The target is a bacterial HPF/RaiA family ribosome-associated protein.

Target sequence: MKVQINTDNHVQHDESLTRHVESAVASALDRFGDQVTRVEVHVRDKNGGKTGGNDKHCMMEARLEGLPPMTASEDADSVASAVSGAARKLQRVLDHALGRLTH

Starting antibody Fv, numbered sequentially along each chain: VH: QVQLVQSGAEVKKPGASVKVSCKASGYIFIQSILHWVRQAPGQGLEWMGRILANIGNTKYAPRLQDRVTMTRDTSTSTVYMELSSLRSEDTAVYYCAKLTRSLKTNDTYWGQGTTVTVSS VL: DVVMTQSPLSLPVTLGQPASISCKSSQSLLDDKWAAELNWFQQRPGQSPRRLIYEVSKRASGVPDRFSGSGSGTDFTLKISRVEAEDVGVYYCMQKQHSPITFGQGTRLEIK

Computed backbone of the complex, before any changes:
């Protein structure tokens, strides 16, 4: 699968973010193998960089072979938690759509 | 290591059907999309279709959709391609292939090929 | 269907010299967000095909760096910087950007 990462002006898109996103996507979605072809990841700061709880937002869109795209999102206090949460939610969406491939 | 092992060569008469098998090993079968590609003698490669191993959903090349059926058996990690109403132009080597890469692998995997000869 | 047209169809090359194979698609393979799904395969005599290049220009695992891919839209090229004896075979471009998947006619590379 291919992964593309998009950030707003208030989220630093560095190697650390890239590694974390790719790790989270791999952990959550490798069980679906060839069927997930592309994952588009969007990370933004809802408060424009100002302090506040639950202000990081991650949305992920998975493209599947032969099926419509599927999405999930998460808000969290940190980018890392928002990414990890979105990936886990996306896993659950895909498990439902594809009929629990690993259980 | 990923391995795709196909059934042996077949000789058929025009109008008959052929069913070729492809057994997968070395990975979690239900995670895969398996494609069928054929090659007539001295000719190029022709995509026939693919099957989603988990749910059995298929997509066929429009030229062949009326004659091709693909199935799988998850208990044996095996896919099948059946081509009906055989003609001499269906004489070819038939390959199963895993063509999609993952984050972990950039490789494709091809079966050894199955020669199908259609002659009267 | 997207027609993939290769040229030349036969390519005799002197050992150690460069080789270049063109592939043209009847429809654009451009995508707004993603690299085009344009692949190059090699089929050595008596063997199953193997992938050399994916996403226009990315080498598959274990492929020597003398192989390179380039292009965009409808025009794509495979280059071999210095042809070796093991490079004999038929080369196919393949697109999976549009359904159905389609291959070029093949280019047979031979040593003069």
């Amino acid at each position: 699968m291919k992964v593309q990462i998009n950030t707003d002006n208030h989220v630093q898109h560095d190697e650390s973010l890239t590694r974390h996103v790719e790790s989270a996507v791999a952990s959550a979605l490798d069980r679906f193998g060839d069927q997930v072809t592309r994952v588009e990841v969007h990370v933004r700061d809802k408060n424009g960089g100002k302090t506040g709880g639950n202000d990081k937002h991650c949305m992920m869109e998975a493209r599947l072979e032969g099926l419509p795209p599927m999405t999930a999102s998460e808000d969290a206090d940190s980018v890392a938690s928002a990414v990890s949460g979105a990936a886990r939610k996306l896993q659950r969406v895909l498990d439902h759509a594809l009929g629990r491939l690993t259980h | 290591q990923v391995q795709l092992v196909q059934s042996g060569a077949e000789v058929k008469k025009p109008g008959a059907s052929v069913k070729v098998s492809c057994k997968a090993s070395g990975y979690i079968f239900i995670q895969s999309i398996l494609h069928w590609v054929r090659q007539a003698p001295g000719q190029g490669l022709e995509w026939m279709g693919r099957i989603l191993a988990n749910i059995g959903n298929t997509k066929y090349a429009p030229r062949l959709q009326d004659r091709v059926t693909m199935t799988r058996d998850t208990s044996t990690s095996t896919v099948y391609m059946e081509l009906s109403s055989l003609r001499s132009e269906d004489t070819a080597v038939y390959y199963c292939a895993k063509l999609t890469r993952s984050l972990k692998t950039n490789d494709t995997y091809w079966g050894q090929g199955t020669t199908v000869t259609v002659s009267s | 269907d997207v027609v993939m047209t290769q040229s030349p169809l036969s390519l005799p090359v002197t050992l150690g010299q460069p080789a270049s194979i063109s592939c043209k698609s009847s429809q654009s393979l451009l995508d707004d967000k993603w690299a085009a799904e344009l692949n190059w395969f090699q089929q050595r005599p008596g063997q199953s095909p193997r992938r050399l290049i994916y996403e226009v220009s990315k080498r598959a695992s274990g492929v020597p760096d003398r192989f390179s891919g380039s292009g965009s839209g409808t025009d794509f090229t495979l280059k071999i910087s210095r042809v070796e004896a093991e490079d004999v075979g038929v080369y196919y471009c393949m697109q999976k950007q549009h359904s159905p998947i389609t291959f070029g006619q093949g280019t047979r590379l031979e040593i003069k």

All structures and binding changes described here are computed predictions, not measurements.

Heavy-chain p.Ser32His/p.Leu52His replaces a serine that grazes target Asp34 and a leucine resting against target Glu65. Introduced into the starting design, the pair produces essentially no change in predicted binding. His32 hydrogen-bonds to target Asp34, and His52 to target Gln35 and the Glu65 backbone. The pose shifts and heavy-chain Ile30 and Gln31 lose backbone hydrogen bonds, perhaps offsetting the gains. The start remains the running best.

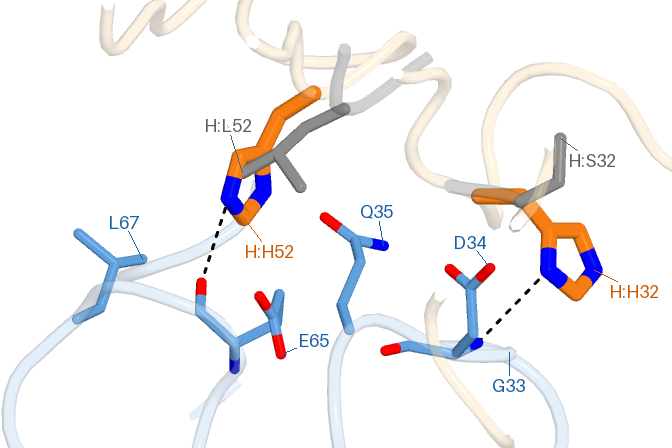
Heavy-chain p.Ser32His/p.Leu52His near target Asp34, Gln35 and Glu65, with old side chains gray, new ones orange and target residues blue. Dashes in these pictures mark polar contacts in a single prediction; only those that persist from model to model count as bonds in the text.

Heavy-chain p.Lys104His alters a lysine lying against target Asp30. With this variant, binding is expected to stay about level with the running best. The histidine finds no stable partner, suggesting that the lysine's contact matters little. The edit is not kept.

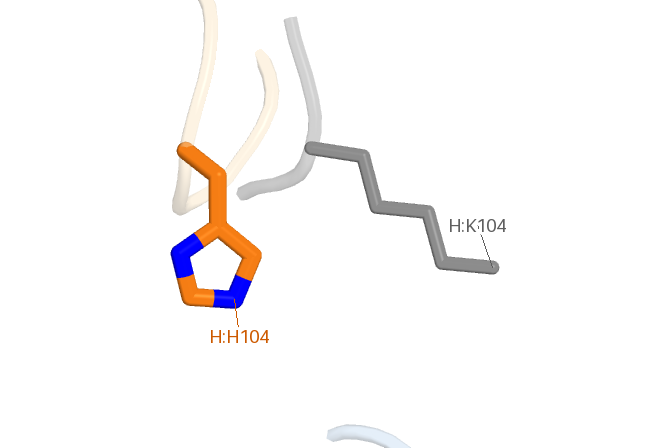
Heavy-chain p.Lys104His, with the old binder laid onto the new pose.

Heavy-chain p.Ile30Val shortens a residue whose backbone hydrogen-bonds to target Gln35. Following the edit, the modelled complex shows essentially unchanged binding. The bond survives, as suits a main-chain interaction, and the running best stands.

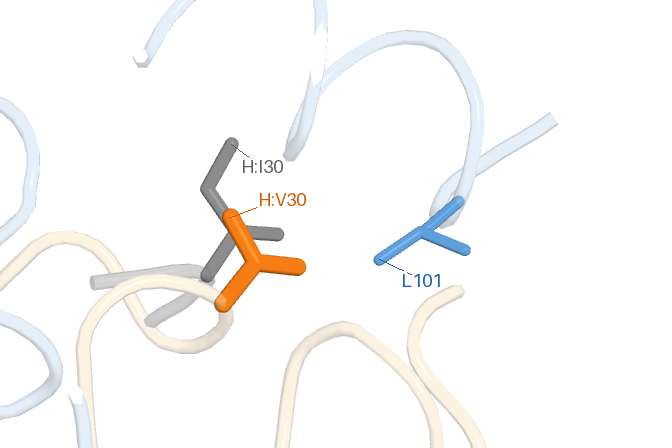
Heavy-chain p.Ile30Val beside target Leu101.

Heavy-chain p.Ile30Leu/p.Arg101Asn changes that same isoleucine and an arginine that touches target Lys2 and bonds to the Met1 backbone. Assessed against the target, the variant shows a large gain in predicted affinity and becomes the running best. Leu30 reaches target Leu101, while Asn101 hydrogen-bonds to target Lys2 and, through its backbone, Arg38. Added nonpolar contact and less positive charge beside Lys2 may both help, but their effects cannot be separated.

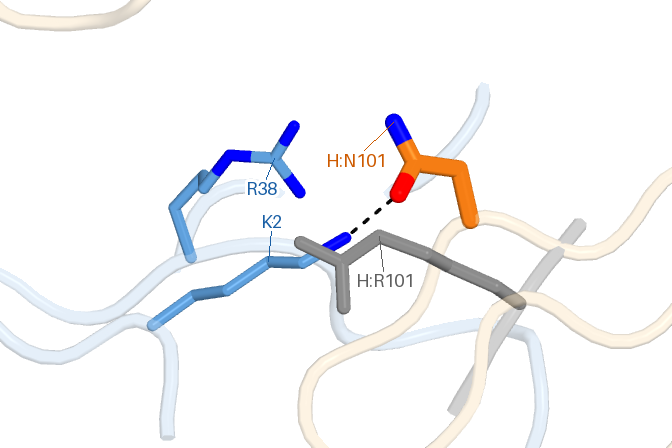
Heavy-chain p.Arg101Asn near target Lys2 and Arg38, with the old binder laid onto the new pose.

Heavy-chain p.Ile33Asp/p.Leu52Phe replaces an isoleucine nestled against target Asp34, Gln35 and Glu65, and a leucine now touching target Leu67. Introduced into the running best, the pair produces a large predicted loss in binding and is dropped. No reliable pose emerges, though a new carboxylate between two target acids would plausibly be repelled.

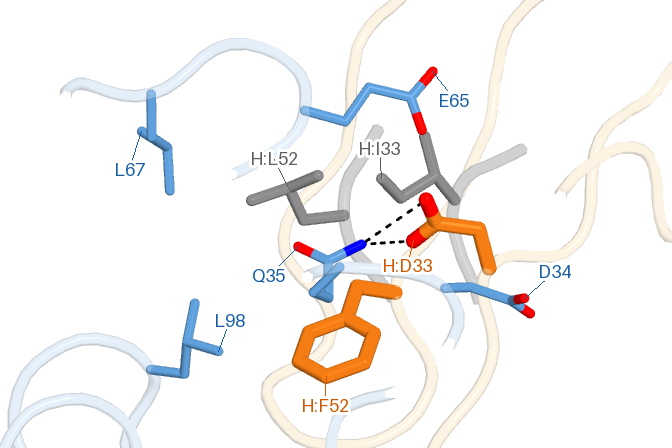
Heavy-chain p.Ile33Asp/p.Leu52Phe with target Asp34, Gln35, Glu65 and Leu67.

Heavy-chain p.Gln31Leu/p.Leu103Tyr alters a glutamine bonded to the backbone of target Arg31 and Asp34, and a leucine contacting target Met1, Leu29, Val36 and Val39. Binding is expected to decrease sharply relative to the running best, which stands. The pose is uncertain, so a lost polar contact and crowding by tyrosine are only possible explanations.

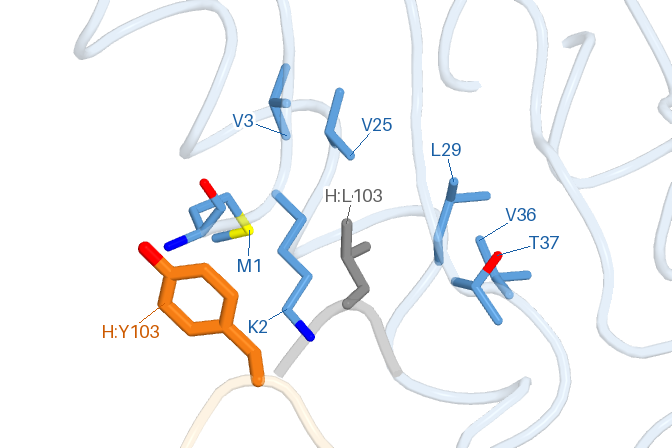
Heavy-chain p.Leu103Tyr laid onto the earlier pose, near target Met1, Leu29 and Val36.

Heavy-chain p.Thr100Ile/p.Ser102Val changes two residues touching target Asp34, the threonine also through a hydrogen bond. Following these edits, the complex shows severely impaired predicted binding, and neither is kept. The binder cannot be placed with confidence, but the target carboxylate probably suits hydroxyl neighbours better than hydrocarbon ones.

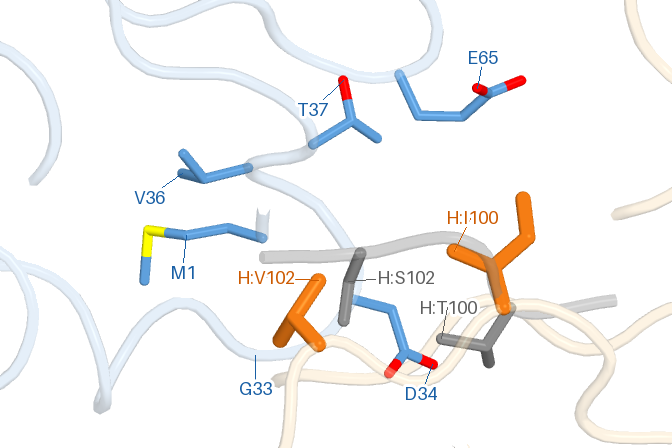
Heavy-chain p.Thr100Ile/p.Ser102Val around target Gly33, Asp34 and Val36.

Heavy-chain p.Leu52Asn puts a small amide in place of the leucine against target Leu67. The computed result is a gain in affinity, and the edit is carried forward. Asn52 hydrogen-bonds to target Gln35 and the Glu65 backbone, while heavy-chain Gln31 and Ser32 gain backbone bonds to target Gln35. The amide appears to satisfy polar groups that leucine cannot.

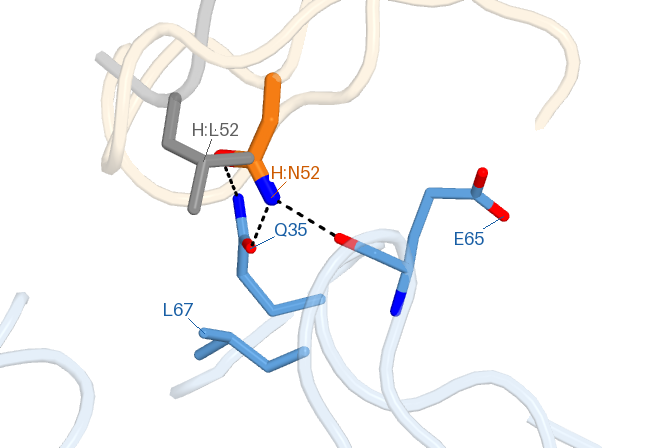
Heavy-chain p.Leu52Asn among target Gln35, Glu65 and Leu67.

Heavy-chain p.Ile55Phe/light-chain p.Glu55Lys replaces an isoleucine against target Gly66 and Leu67, and a glutamate salt-bridged to target Lys2. Introduced into the running best, the pair produces a large loss in modelled binding and is set aside. Phe55 contacts target Leu67 and Leu98, while Lys55 only brushes target Met1. Charge reversal beside target Lys2 is a likely cost, although the ring may contribute.

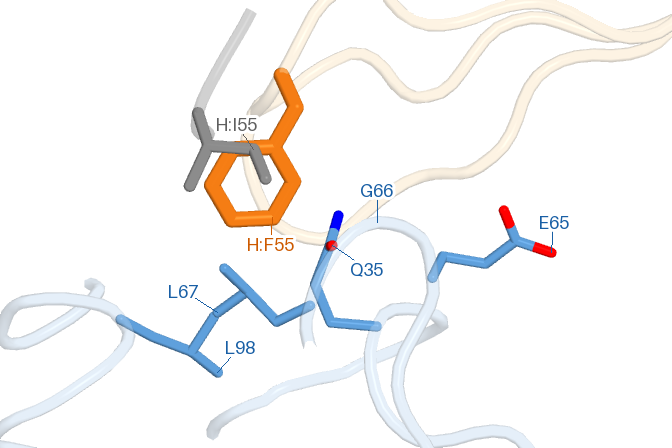
Heavy-chain p.Ile55Phe near target Gly66, Leu67 and Leu98.

Heavy-chain p.Asn52Arg/light-chain p.Lys33Asn changes the asparagine bonded to target Gln35 and Glu65, and a lysine paired with target Glu40. Binding is expected to fall far below that of the running best, which is retained. Arg52 keeps both hydrogen bonds and adds a salt bridge to target Glu65, but Asn33 lacks the lysine's bridge. Heavy-chain Leu30 and Gln31 each lose a hydrogen bond, so the long arginine may disturb the neighbouring loop.

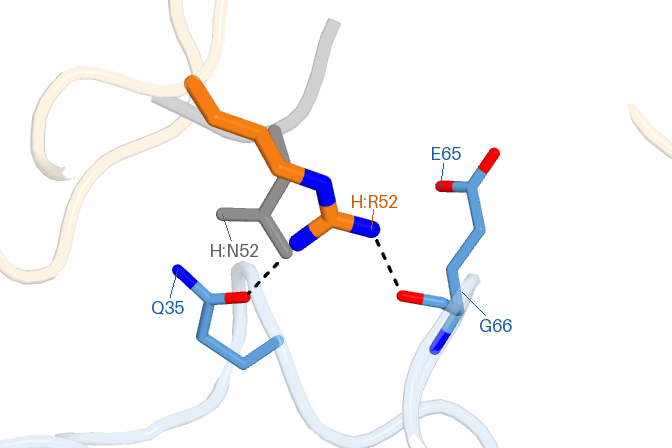
Heavy-chain p.Asn52Arg with target Gln35, Glu65 and Gly66.

Heavy-chain p.Ser32Thr/p.Arg50Ser alters a serine whose backbone bonds to target Gln35 and an arginine salt-bridged to target Glu65. Following these edits, the modelled complex shows impaired binding, and both are discarded. Thr32 only skims target Asp34 and Gln35, and Ser50 has no lasting contact. Either lost interaction could explain the decline.

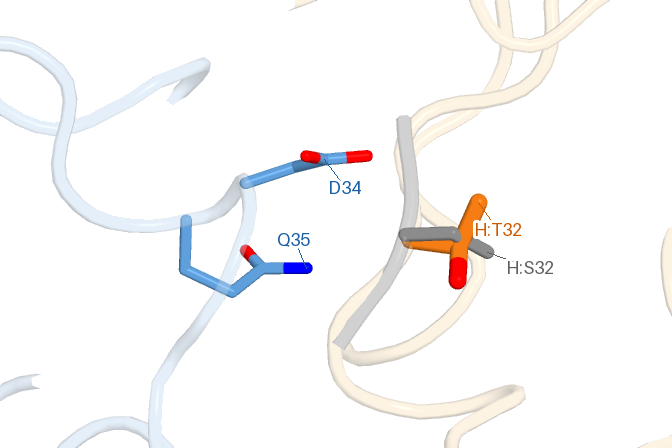
Heavy-chain p.Ser32Thr beside target Asp34 and Gln35.

Heavy-chain p.Leu103Thr/light-chain p.Lys33Asn replaces a leucine now against target Met1, Val3 and Ala26, and the lysine that pairs with target Glu40 but lies near the like-charged Arg63. Assessed against the target, the variant gains predicted affinity and becomes the running best. Thr103 still touches target Met1 and hydrogen-bonds to Asp30. Asn33 hardly contacts the target, and light-chain Asp31 takes over from Glu37 in bridging to target Arg38. The new hydrogen bond and reduced repulsion may both help. Since p.Lys33Asn is tolerated here, heavy-chain Arg52 looks the likelier cause of the loss when those two are paired.

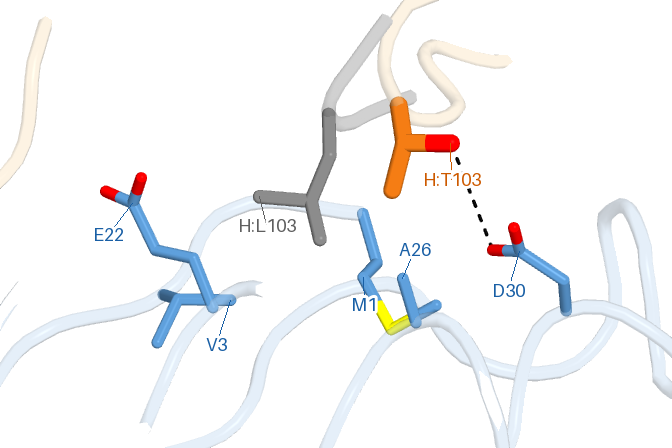
Heavy-chain p.Leu103Thr near target Met1, Val3, Ala26 and Asp30.

Heavy-chain p.Asn54Trp enlarges a residue that touches target Leu98 and bonds to its backbone. Introduced into the running best, it produces a predicted loss in binding and is not adopted. Trp54 keeps the bond and also reaches target Phe32, Gln35 and Arg100, but heavy-chain Ile28 and Gln31 lose contact with target Leu101. The ring seems to gain surface at its neighbours' expense.

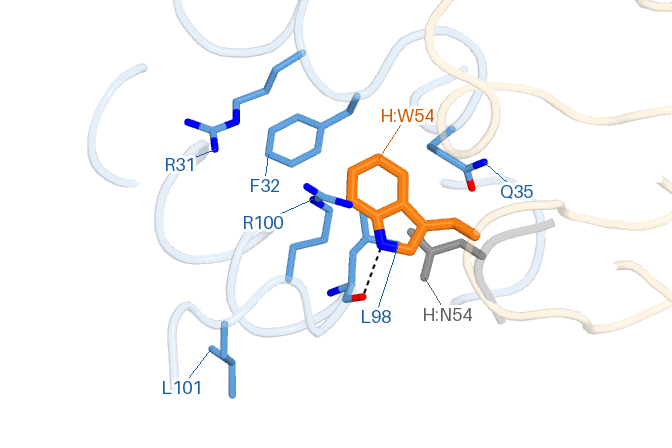
Heavy-chain p.Asn54Trp among target Phe32, Gln35, Leu98 and Arg100.

Heavy-chain p.Ser32Arg/p.Lys98Asn changes the serine bonded to target Gln35 and a lysine salt-bridged to target Asp34. Binding is expected to decrease greatly, leaving the running best in place. Arg32 now bridges to target Asp34 and Asn98 hydrogen-bonds to it, but contacts with target Leu98, Leu101 and Thr102 are lost. Supplying the charge from another position may unsettle the surrounding fit.

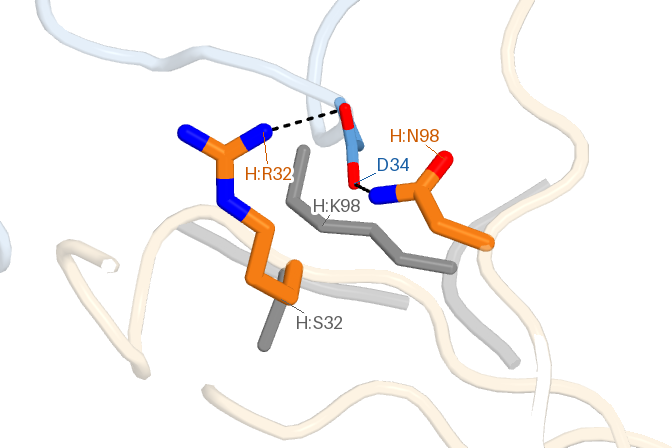
Heavy-chain p.Ser32Arg/p.Lys98Asn around target Asp34.

Light-chain p.Asp31Tyr/p.Asn33Ser replaces the aspartate paired with target Arg38 and an asparagine grazing target Gln4. Following these edits, the complex shows much weaker predicted binding, and neither is retained. Ser33 hydrogen-bonds to target Gln4, but Tyr31 scarcely meets Arg38. The lost salt bridge, along with lost heavy-chain contacts, probably outweighs the new bond.

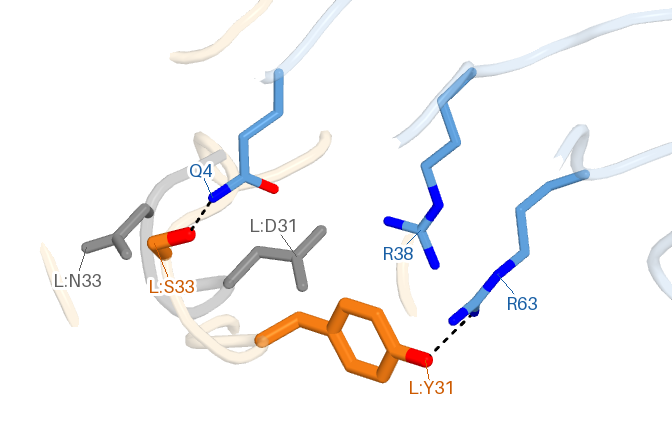
Light-chain p.Asp31Tyr/p.Asn33Ser with target Gln4, Arg38 and Arg63.

Heavy-chain p.Ile28Phe alters an isoleucine resting on target Leu101 and Thr102. The computed result is a loss in affinity, so isoleucine stays. Phe28 holds no steady contact, suggesting that a branched aliphatic group fits this spot better than a flat ring.

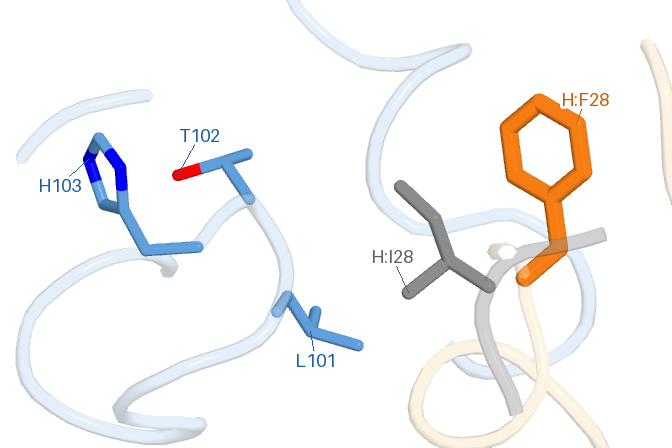
Heavy-chain p.Ile28Phe near target Leu101, Thr102 and His103.

The overall best design carries heavy-chain p.Ile30Leu/p.Leu52Asn/p.Arg101Asn/p.Leu103Thr and light-chain p.Lys33Asn. It is predicted to bind far better than the start, with a confidently modelled interface.

Its sequence: VH: QVQLVQSGAEVKKPGASVKVSCKASGYIFLQSILHWVRQAPGQGLEWMGRINANIGNTKYAPRLQDRVTMTRDTSTSTVYMELSSLRSEDTAVYYCAKLTNSTKTNDTYWGQGTTVTVSS VL: DVVMTQSPLSLPVTLGQPASISCKSSQSLLDDNWAAELNWFQQRPGQSPRRLIYEVSKRASGVPDRFSGSGSGTDFTLKISRVEAEDVGVYYCMQKQHSPITFGQGTRLEIK

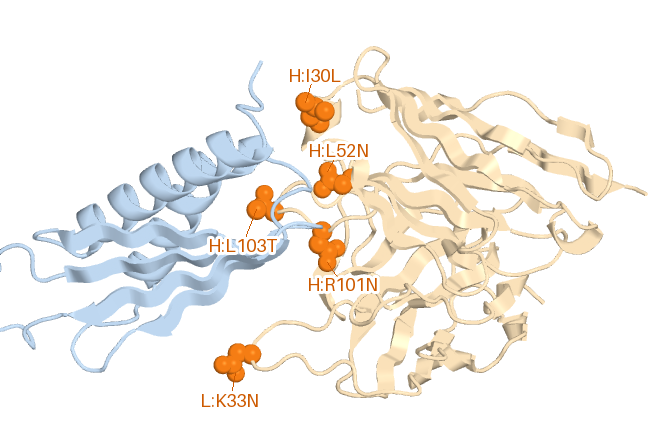
The whole final complex, with the target pale blue, the binder pale orange and side chains that differ from the start as orange spheres.

The predictions favor a binder whose heavy-chain residues 30 to 33 hydrogen-bond, largely through their backbone, to target Arg31, Asp34 and Gln35. Around this core, they favor aliphatic heavy-chain side chains at 28 and 30 for target Leu101, at 33 for target Asp34 and Glu65, and at 55 for target Leu67. Compact polar residues are preferred at heavy-chain 52 and 54 and, on the evidence of paired edits, at 100 to 103.

The favored charges are complementary: heavy-chain Lys98 and Arg50 meet target Asp34 and Glu65, while light-chain Asp31, Glu37 and Glu55 face target Arg38 and Lys2. Light-chain Trp34 covers the target's strands, though no variant tests it.

The predictions discourage large rings at heavy-chain 28 and 54 and, less directly, arginine at heavy-chain 32 or 52 and like charges beside target Asp34 or Lys2. A bulky side chain that adds contacts of its own can still lower predicted affinity when its neighbours lose theirs.